# Design review: a minibinder for a bacterial limonene-1,2-epoxide hydrolase domain-containing protein

Target sequence: MKNEMSPDQVVTTFIDYINQMDLEQAVSLLSENCEYDNVPMGKVFGRDAIFQQLKPMMDRCDQIDWITMKQTSTGSIVMNERLDKFLWPHGWVEMPCAGIFEIQHGEITLWRDYFDLPTYLNQLPTPSD

Starting binder, 63 residues: DDDDDDDFLDIFEFLLDQLKQQKKQMIKRGADPEEREKLKQVARMVFERYGENEEELEEMLNF

Predicted complex (target, then binder):
């Protein structure tokens, strides 16, 4: 019996792999043509492109702790509220976000995150700091 | 004090590389103008905080 994970469990496992900084295992849960939509910034399509988008950030952080505050699922759709924490060399950055995921055949086909981009950018060092 | 100057330069380089990578992907898949405008707005925010070179920003916005 393969692919026994519910849509809810797929998303939880995906985030667990991200928090372990195991990007290879995390992207293995994405479909080949998965849509990754960072709503303020635009879309990235495909397992490889999503890996290339996430890897540089992950390499620069000492720790990633994406905390699920609430999660619910109905059919193939999962939604969660998270506080995504990133430990950069200068300190922790925290980004509240809400995610919508679509799961088909045990794989994430849509990963859409809503967040406030200035909230993230304002926590990063600037020359005037 | 000065020991942390590399941190903000690393952040700008990171953000700029991320912008360049996403721009490349949008061009390759033929993203529509509305989606390209989202990335252009992000580029303007990043250069407002970090950028010194107006020509570099103009290049980022040209797509």
């Amino acid at each position: 019996m393969k692919n026994e994970m519910s849509p809810d469990q797929v998303v939880t496992t995906f985030i667990d792999y991200i928090n372990q900084m195991d990007l290879e295992q995390a992207v293995s849960l994405l479909s080949e043509n998965c849509e990754y939509d960072n709503v303020p910034m635009g879309k990235v399509f495909g397992r490889d492109a999503i890996f290339q988008q996430l890897k540089p950030m992950m390499d620069r952080c000492d720790q990633i702790d994406w905390i699920t505050m609430k999660q619910t699922s109905t059919g193939s759709i999962v939604m969660n509220e998270r506080l995504d924490k990133f430990l950069w060399p200068h300190g922790w950055v925290e980004m509240p976000c809400a995610g919508i995921f679509e799961i088909q055949h045990g794989e994430i086909t849509l990963w859409r995150d809503y967040f406030d981009l200035p909230t993230y950018l304002n926590q990063l060092p600037t020359p005037s700091d | 004090d000065d020991d942390d100057d590399d941190d903000f330069l690393d952040i700008f380089e990171f953000l700029l590389d991320q912008l360049k990578q996403q721009k490349k992907q949008m061009i390759k898949r033929g993203a529509d103008p509305e989606e390209r405008e989202k990335l252009k707005q992000v580029a303007r925010m990043v250069f407002e905080r970090y950028g010194e070179n107006e020509e570099e920003l103009e290049e980022m916005l040209n797509f």

Every structure and effect reported here was computed, and none was measured.

## The second helix

Round 1 made Glu35Met + Arg49Gln in the binder. Glu35 had hydrogen-bonded to the backbone of target Lys43, while Arg49 had hydrogen-bonded to target Leu121, Asn122 and Leu124 and lain against Thr126. Compared with the parent sequence, here the starting design, the pair was predicted to reduce affinity sharply. The variant could not be placed reliably on the target. Losing polar anchors at both ends of the helix may have been responsible, though their shares could not be separated.

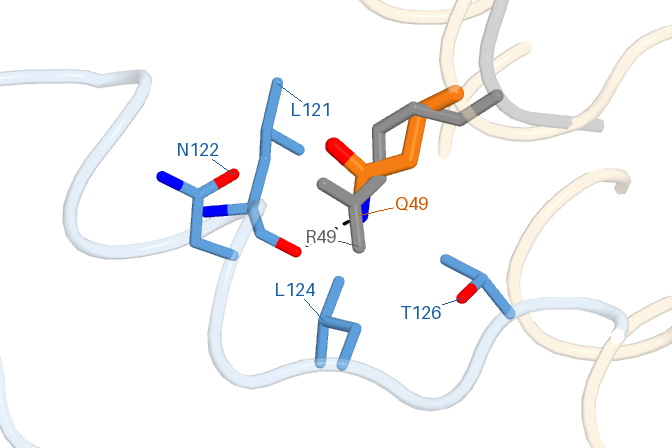
Arg49Gln beside target Leu121, Asn122, Leu124 and Thr126, with the old side chain gray, the new one orange and target residues blue. Each close-up shows one of several predicted models, with close polar atoms joined by dashes; some don't hold up in repeat predictions, and the text doesn't count them.

Round 2 combined Glu35Lys + Met45Gln, again replacing the binder's link to target Lys43, along with a methionine that rested on target Leu117 and Leu121. The modelled interface became much weaker, and again no dependable binding arrangement emerged. A positive charge near a lysine and a polar amide against leucines were both plausible liabilities.

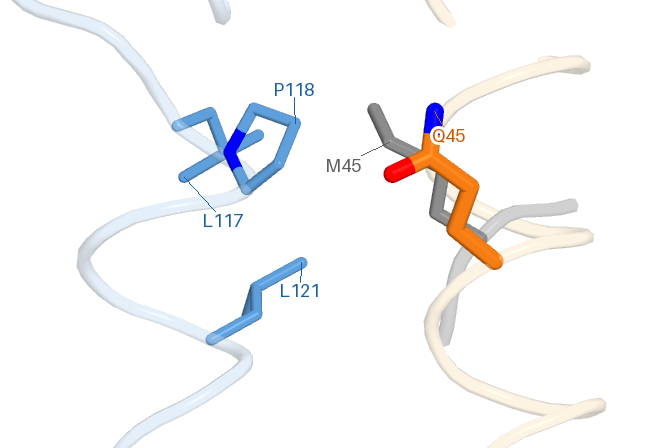
Met45Gln with target Leu117, Pro118 and Leu121.

## The first helix and its neighbours

Round 3 introduced Phe14Tyr + Gln22Tyr. Binder Phe14 had sat against target Pro56, Met57, Arg60 and Trp88, and Gln22 had hydrogen-bonded to the backbone of target Met41. Predicted affinity increased, and the variant became the parent sequence. Tyr14 kept the same partners, whereas Tyr22 spread across target Met41, Gly42, Val44 and Gln53 and hydrogen-bonded to Asn38. That combination of ring packing and a polar tip probably supplied the gain, although it was not tested alone. Binder Glu35 meanwhile lost its hold on target Lys43.

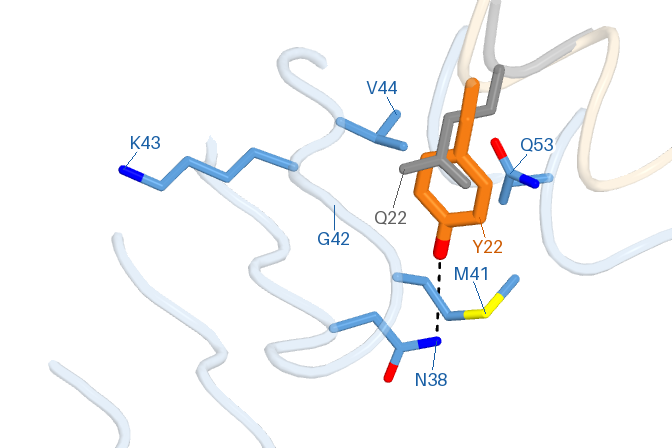
Gln22Tyr among target Asn38, Met41, Gly42, Lys43, Val44 and Gln53.

Round 4 tried Asp17Tyr + Leu39Met, at binder positions that had only grazed target Pro56 and Met41, respectively. The variant was predicted to be less able to bind. Tyr17 lay on target Pro56 and hydrogen-bonded to the Gln52 backbone, while Met39 stayed marginal. Binder Gln21 and Tyr50 each lost some packing, but the contacts offered no clear explanation.

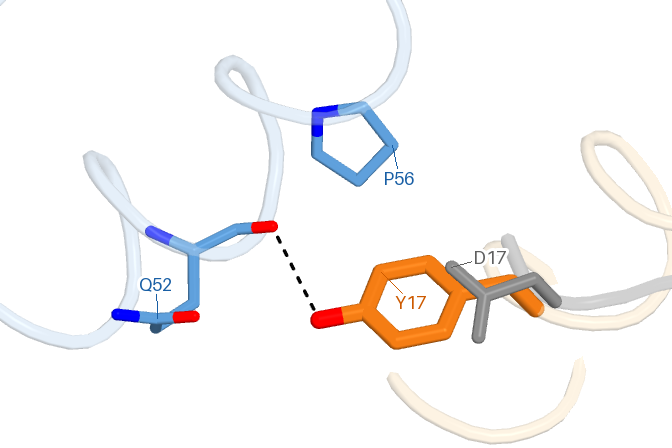
Asp17Tyr next to target Gln52 and Pro56.

Round 5 paired Phe8Met + Met45Gln. Binder Phe8 had covered target Pro125, Thr126 and Pro127, and Met45 had covered target Leu117, Pro118 and Leu121. The change seemed to hurt predicted binding. Met8 retained only Pro127, and Gln45 hardly reached its patch. This second setback involving Met45Gln suggested that those leucines prefer a nonpolar partner, though neither round isolated it.

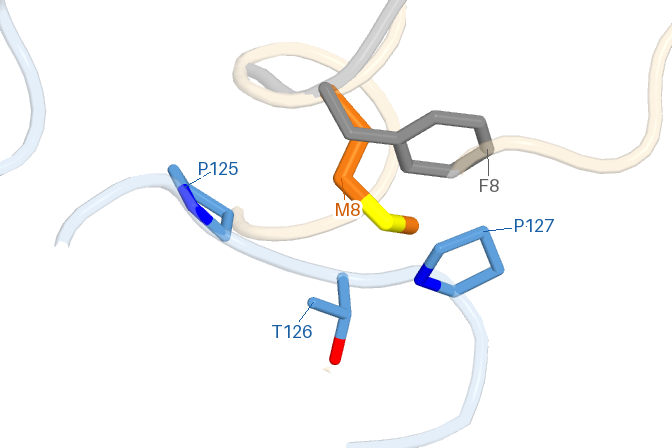
Phe8Met along target Pro125, Thr126 and Pro127.

Round 6 made Glu13Gly + Asp17Asn, removing binder acids that had brushed target Arg60 and Pro56, respectively. There was reason to expect weaker binding. Neither new residue kept a steady contact, and binder Leu15 and Gln21 lost packing. Glycine may have loosened the helix, and less negative charge near target Arg60 may also have mattered.

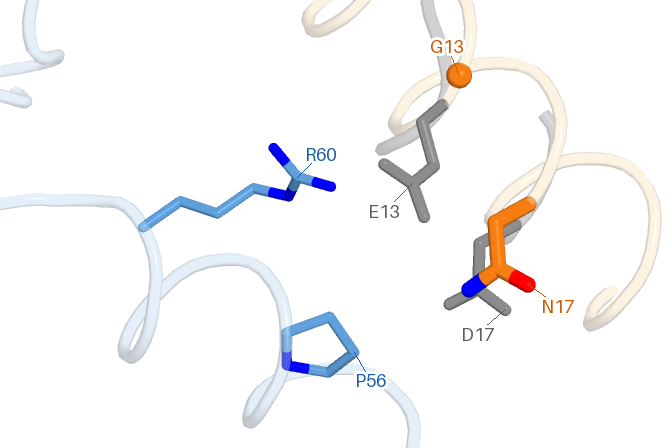
Glu13Gly and Asp17Asn near target Pro56 and Arg60.

## The target's C-terminal loop

Round 7 tested Phe8Met + Lys38Trp. Binder Phe8 had lain along target Pro125 to Pro127, while Lys38 had hydrogen-bonded to the backbone of target Val39 and rested on Pro40. Relative to the parent sequence, the pair was predicted to reduce affinity greatly. Met8 held the old contacts this time, but Trp38 only skimmed Val39. The lost lysine hydrogen bond was a likely cause, although Phe8Met had also featured in an earlier decline.

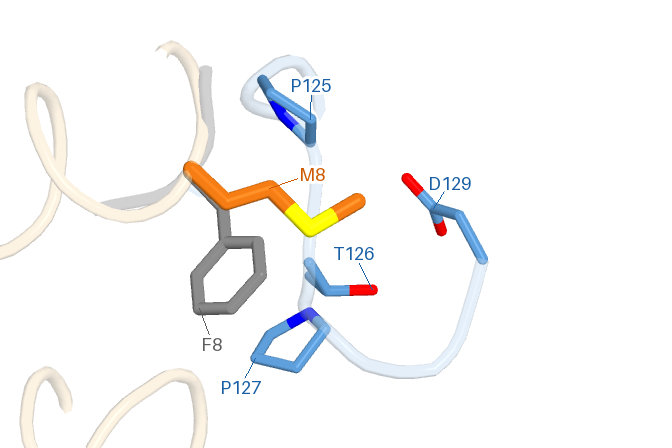
Phe8Met with target Pro125, Thr126, Pro127 and Asp129.

Round 8 brought Asp7Leu + Phe8Ala. Binder Asp7 had made only glancing contact with target His90 and Pro125, beside the stretch covered by Phe8. Under these substitutions the modelled interface became stronger, and both were carried forward. Leu7 settled against target Pro89, His90 and Pro125, Ala8 still met Thr126 and Pro127, and binder Asp5 gained hydrogen bonds to target Ser128. Leucine probably suited these ring-shaped residues better than a carboxylate did, and a large side chain at position 8 appeared dispensable in its company.

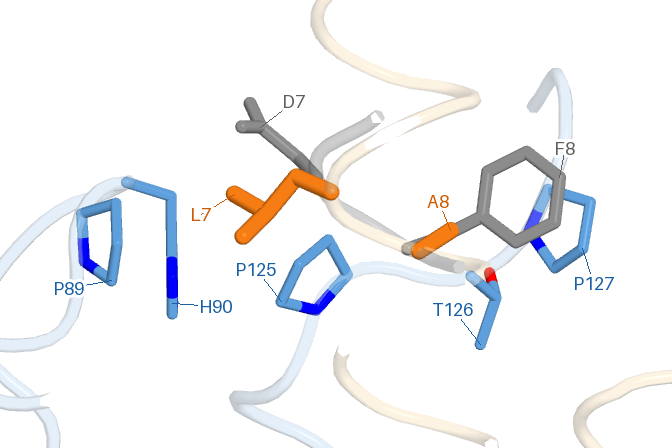
Asp7Leu and Phe8Ala against target Pro89, His90, Pro125, Thr126 and Pro127.

## The target strand around Val44 and the adjoining helix

Round 9 made Asp6Glu + Gln25Leu. Binder Asp6 had no lasting contact, and Gln25 had sat at the fringe of target Lys43, Phe45 and Ala49. Predicted affinity was maintained, and the parent sequence stayed. Glu6 remained uninvolved, while Leu25 reached target Val44, apparently too peripheral an addition to matter.

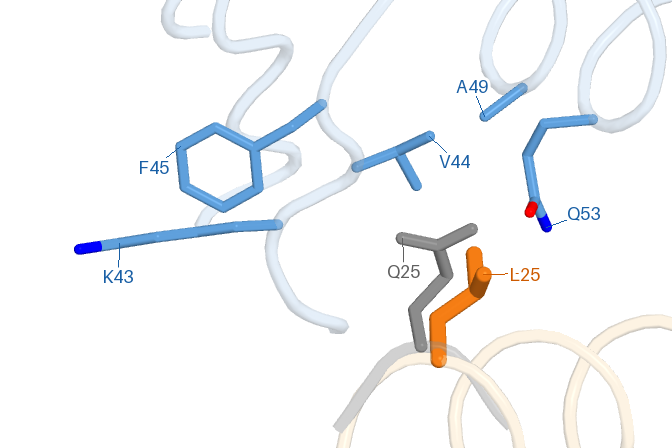
Gln25Leu near target Lys43, Val44, Phe45, Ala49 and Gln53.

Round 10 combined Asp17Tyr + Glu35Lys, where the binder lightly touched target Pro56 and Lys43, respectively. The variant was expected to be about as able to bind, and was not adopted. Tyr17 again engaged target Gln52 and Pro56, while Lys35 put a like charge near target Lys43. The effects may have cancelled, or both may have been small. This cast some suspicion on Leu39Met in round 4, although the parent sequence had since changed.

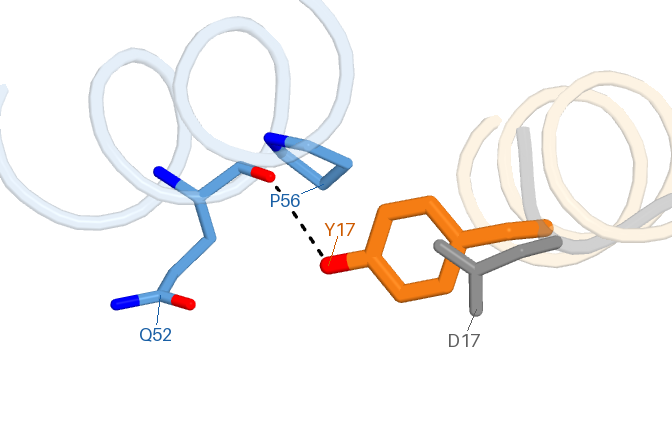
Asp17Tyr facing target Gln52 and Pro56.

Round 11 tried Gln21Tyr + Met26Phe. Binder Gln21 had leaned on target Gln53, and Met26 had just reached target Met41 and Gly42. The change seemed to do little for predicted binding and was not kept. Tyr21 met target Gln52 instead and Phe26 lay on Gly42, but binder Gln18 lost a hydrogen bond to target Gln53. The rings apparently traded contacts without improving the fit.

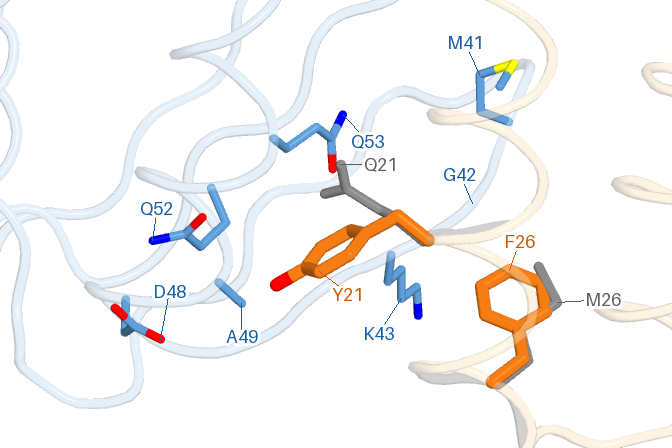
Gln21Tyr and Met26Phe with target Met41, Gly42, Ala49, Gln52 and Gln53.

## The Trp88 region and the flanking patches

Round 12 made Leu7Arg + Tyr14Ala. Binder Leu7 had contacted target Pro89, His90 and Pro125, and Tyr14 had spanned target Pro56, Met57, Arg60 and Trp88. There was reason to expect that the pair weakened binding. Arg7 hydrogen-bonded to the Pro89 backbone but left Pro125, and Ala14 no longer reached Pro56 or Met57. Binder Gln18 also lost its side-chain hydrogen bonds to target Gln53. Reduced nonpolar coverage at either position could account for the decline.

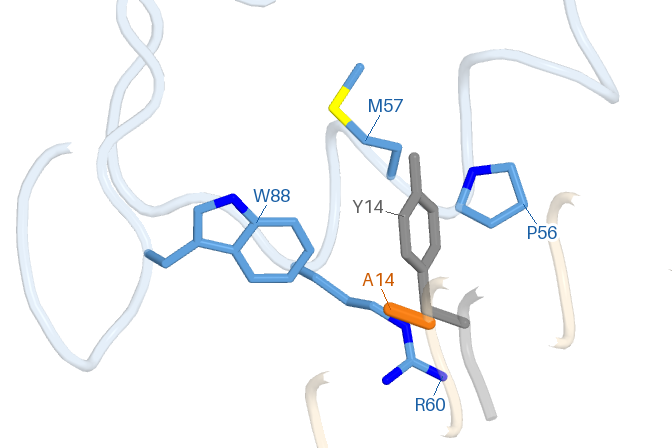
Tyr14Ala opposite target Pro56, Met57, Arg60 and Trp88.

Round 13 introduced Ile11Met + Gln21Phe. Binder Ile11 had nestled against target Trp88, Leu124 and Pro125, and Gln21 against target Gln53. Compared with the parent sequence, the pair was predicted to enhance affinity, and it was carried forward. Met11 kept the same neighbours, while Phe21 covered target Val44, Ala49, Gln52 and Gln53. The broader packing probably helped, though flexible methionine may also have fitted better. Tyrosine at position 21 had not achieved this coverage, so a ring alone seemed insufficient.

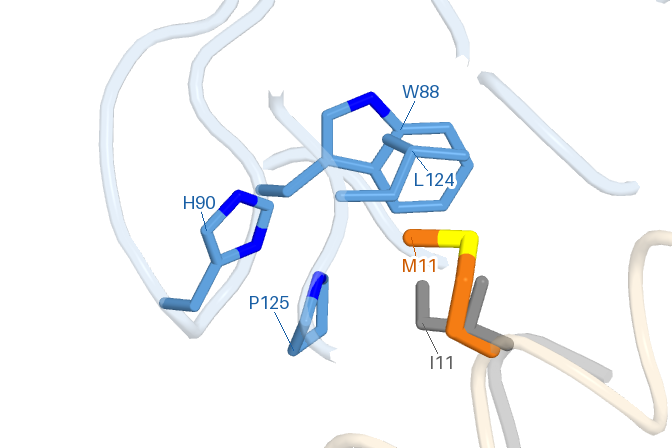
Ile11Met among target Trp88, His90, Leu124 and Pro125.

Round 14 paired Val42Ala + Glu58Gln. Binder Val42 had touched target Met41 and Leu117, whereas Glu58, on the third helix, had no steady partner. The modelled interface became neither stronger nor weaker, so the parent sequence stood. Ala42 made only faint contact and Gln58 stayed clear of the target. Binder Met45 picked up target Leu117 and Pro118, perhaps compensating.

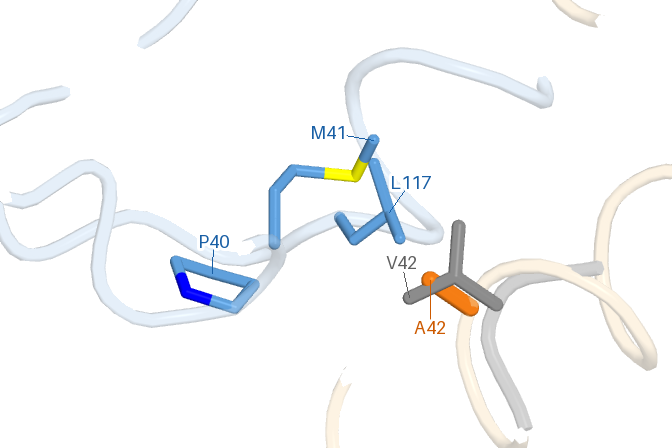
Val42Ala beside target Pro40, Met41 and Leu117.

Round 15 tested Leu7Ile + Tyr14Ile. Binder Leu7 then rested on target His90 and Pro125, and Tyr14 on target Pro56, Met57, Arg60 and Trp88. Predicted affinity decreased. Ile7 lost His90, Ile14 lost Pro56 and Met57, and binder Gln18 again gave up its hydrogen bonds to target Gln53. Both replacements were nonpolar, which suggested that shape and reach mattered as well as hydrophobicity.

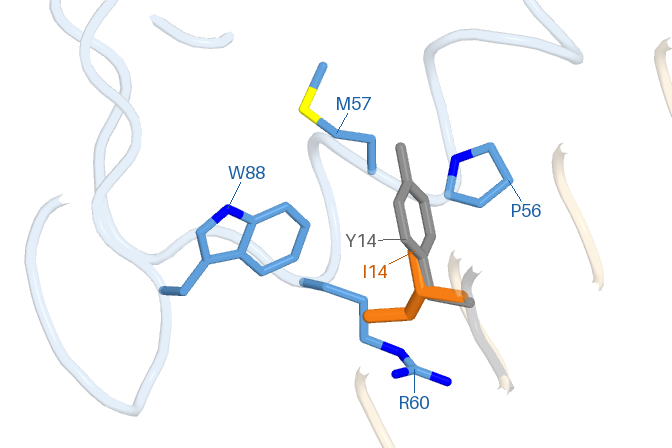
Tyr14Ile with target Pro56, Met57, Arg60 and Trp88.

Round 16 made Tyr14Val + Tyr22Asn, replacing the binder ring between target Pro56 and Trp88 and the one that covered target Met41, Gly42, Val44 and Gln53 and bonded to Asn38. The variant was predicted to be less able to bind. Val14 kept only Arg60 and Trp88, while Asn22 scarcely touched the target and made no bond to Asn38. Every smaller residue tried at position 14 had now coincided with binder Gln18 losing hydrogen bonds to target Gln53, hinting that the ring also helped position the helix.

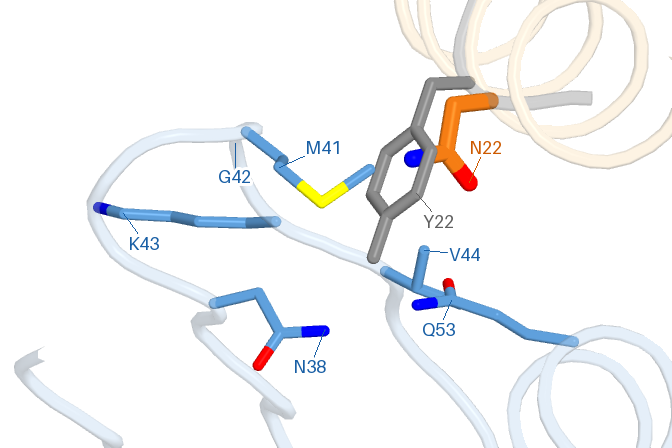
Tyr22Asn near target Asn38, Met41, Gly42, Val44 and Gln53.

## The edges of the interface

Round 17 tried Asp4Gln + Glu58Gln. Binder Asp4 had grazed target Ser128, and Glu58 lay outside the interface. The change seemed to make no real difference to predicted binding and was set aside. Gln4 hydrogen-bonded to the backbone of target Thr126 and lay against Ser128, while Gln58 touched nothing steadily. An exposed hydrogen bond near the chain ends may have offered little over one to water.

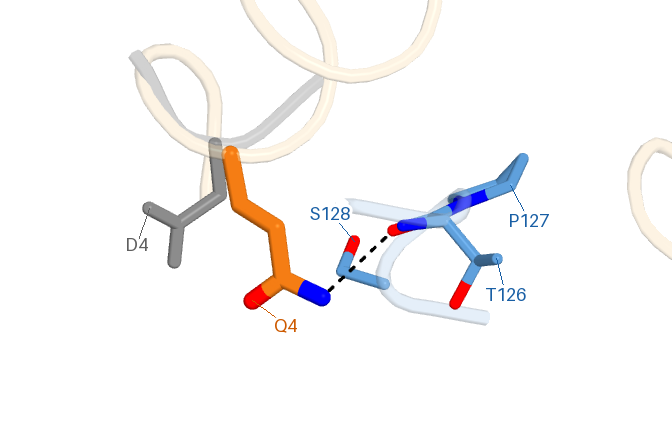
Asp4Gln along target Thr126, Pro127 and Ser128.

Round 18 recombined Asp4Gln + Val42Ala, at the binder positions near target Ser128 and against target Met41 and Leu117. There was reason to expect essentially unchanged binding, and neither was retained. Gln4 repeated its contacts, Ala42 kept target Met41, and binder Met45 again took over target Leu117. Both positions appeared tolerant.

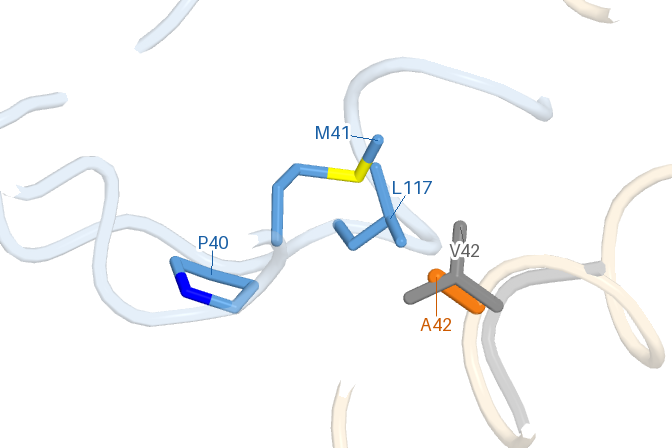
Val42Ala with target Pro40, Met41 and Leu117.

Round 19 made Gln25Leu + Gly51Lys. Binder Gln25 had brushed target Lys43 and Ala49, and Gly51, in a loop, had no steady contact. Against the parent sequence, the pair was predicted to preserve affinity, and it was not adopted. Leu25 again met target Val44. Lys51 came only marginally close to target Asp129, probably too loosely for the opposite charges to help.

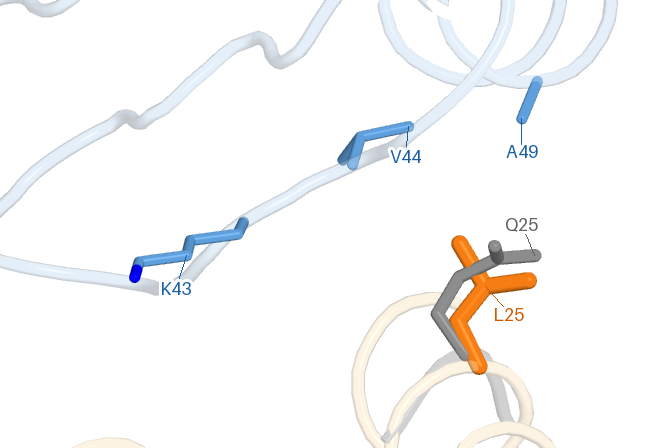
Gln25Leu beside target Lys43, Val44 and Ala49.

## The whole interface

The best design was the one from round 13, carrying Asp7Leu + Phe8Ala + Ile11Met + Phe14Tyr + Gln21Phe + Gln22Tyr. Its interface was modelled with confidence, and it was predicted to bind far better than the starting design.

Final binder: DDDDDDLALDMFEYLLDQLKFYKKQMIKRGADPEEREKLKQVARMVFERYGENEEELEEMLNF

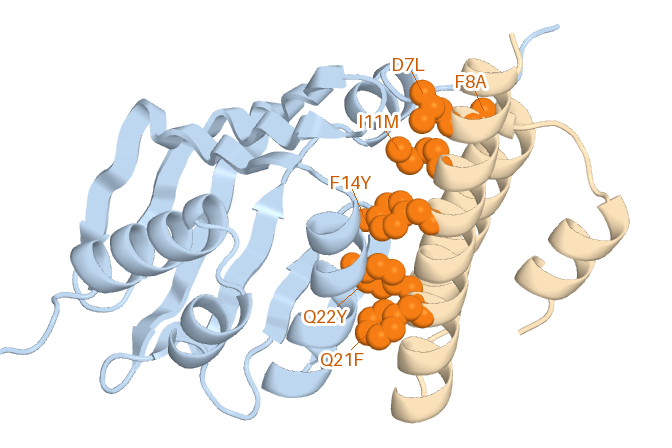
The final complex, with the target pale blue, the binder pale orange and side chains that differ from the start as orange spheres.

Substitutions always came in pairs, so single-position preferences remain inferences. On the binder's first helix, the predictions favored an aromatic ring at 14 spanning target Pro56 to Trp88, phenylalanine at 21 over target Val44 and Ala49, and tyrosine at 22 reaching target Asn38, with binder Gln18 bonded to target Gln53. Near the target's C-terminal loop, they favored binder leucine at 7, alanine at 8 and methionine at 11.

On the second helix, they supported keeping binder Lys38 for the backbone of target Val39, a nonpolar residue at 45 for target Leu121, and Arg49 for target Asn122. Binder Tyr50, never varied, also lay along target Pro125 to Pro127. Extra contacts from binder positions 4, 17, 25 and 26 brought no predicted gain. The substitutions to avoid, as the predictions stood, were small or branched residues at 14, asparagine at 22, tryptophan at 38, glutamine at 45 or 49, and glycine within the first helix.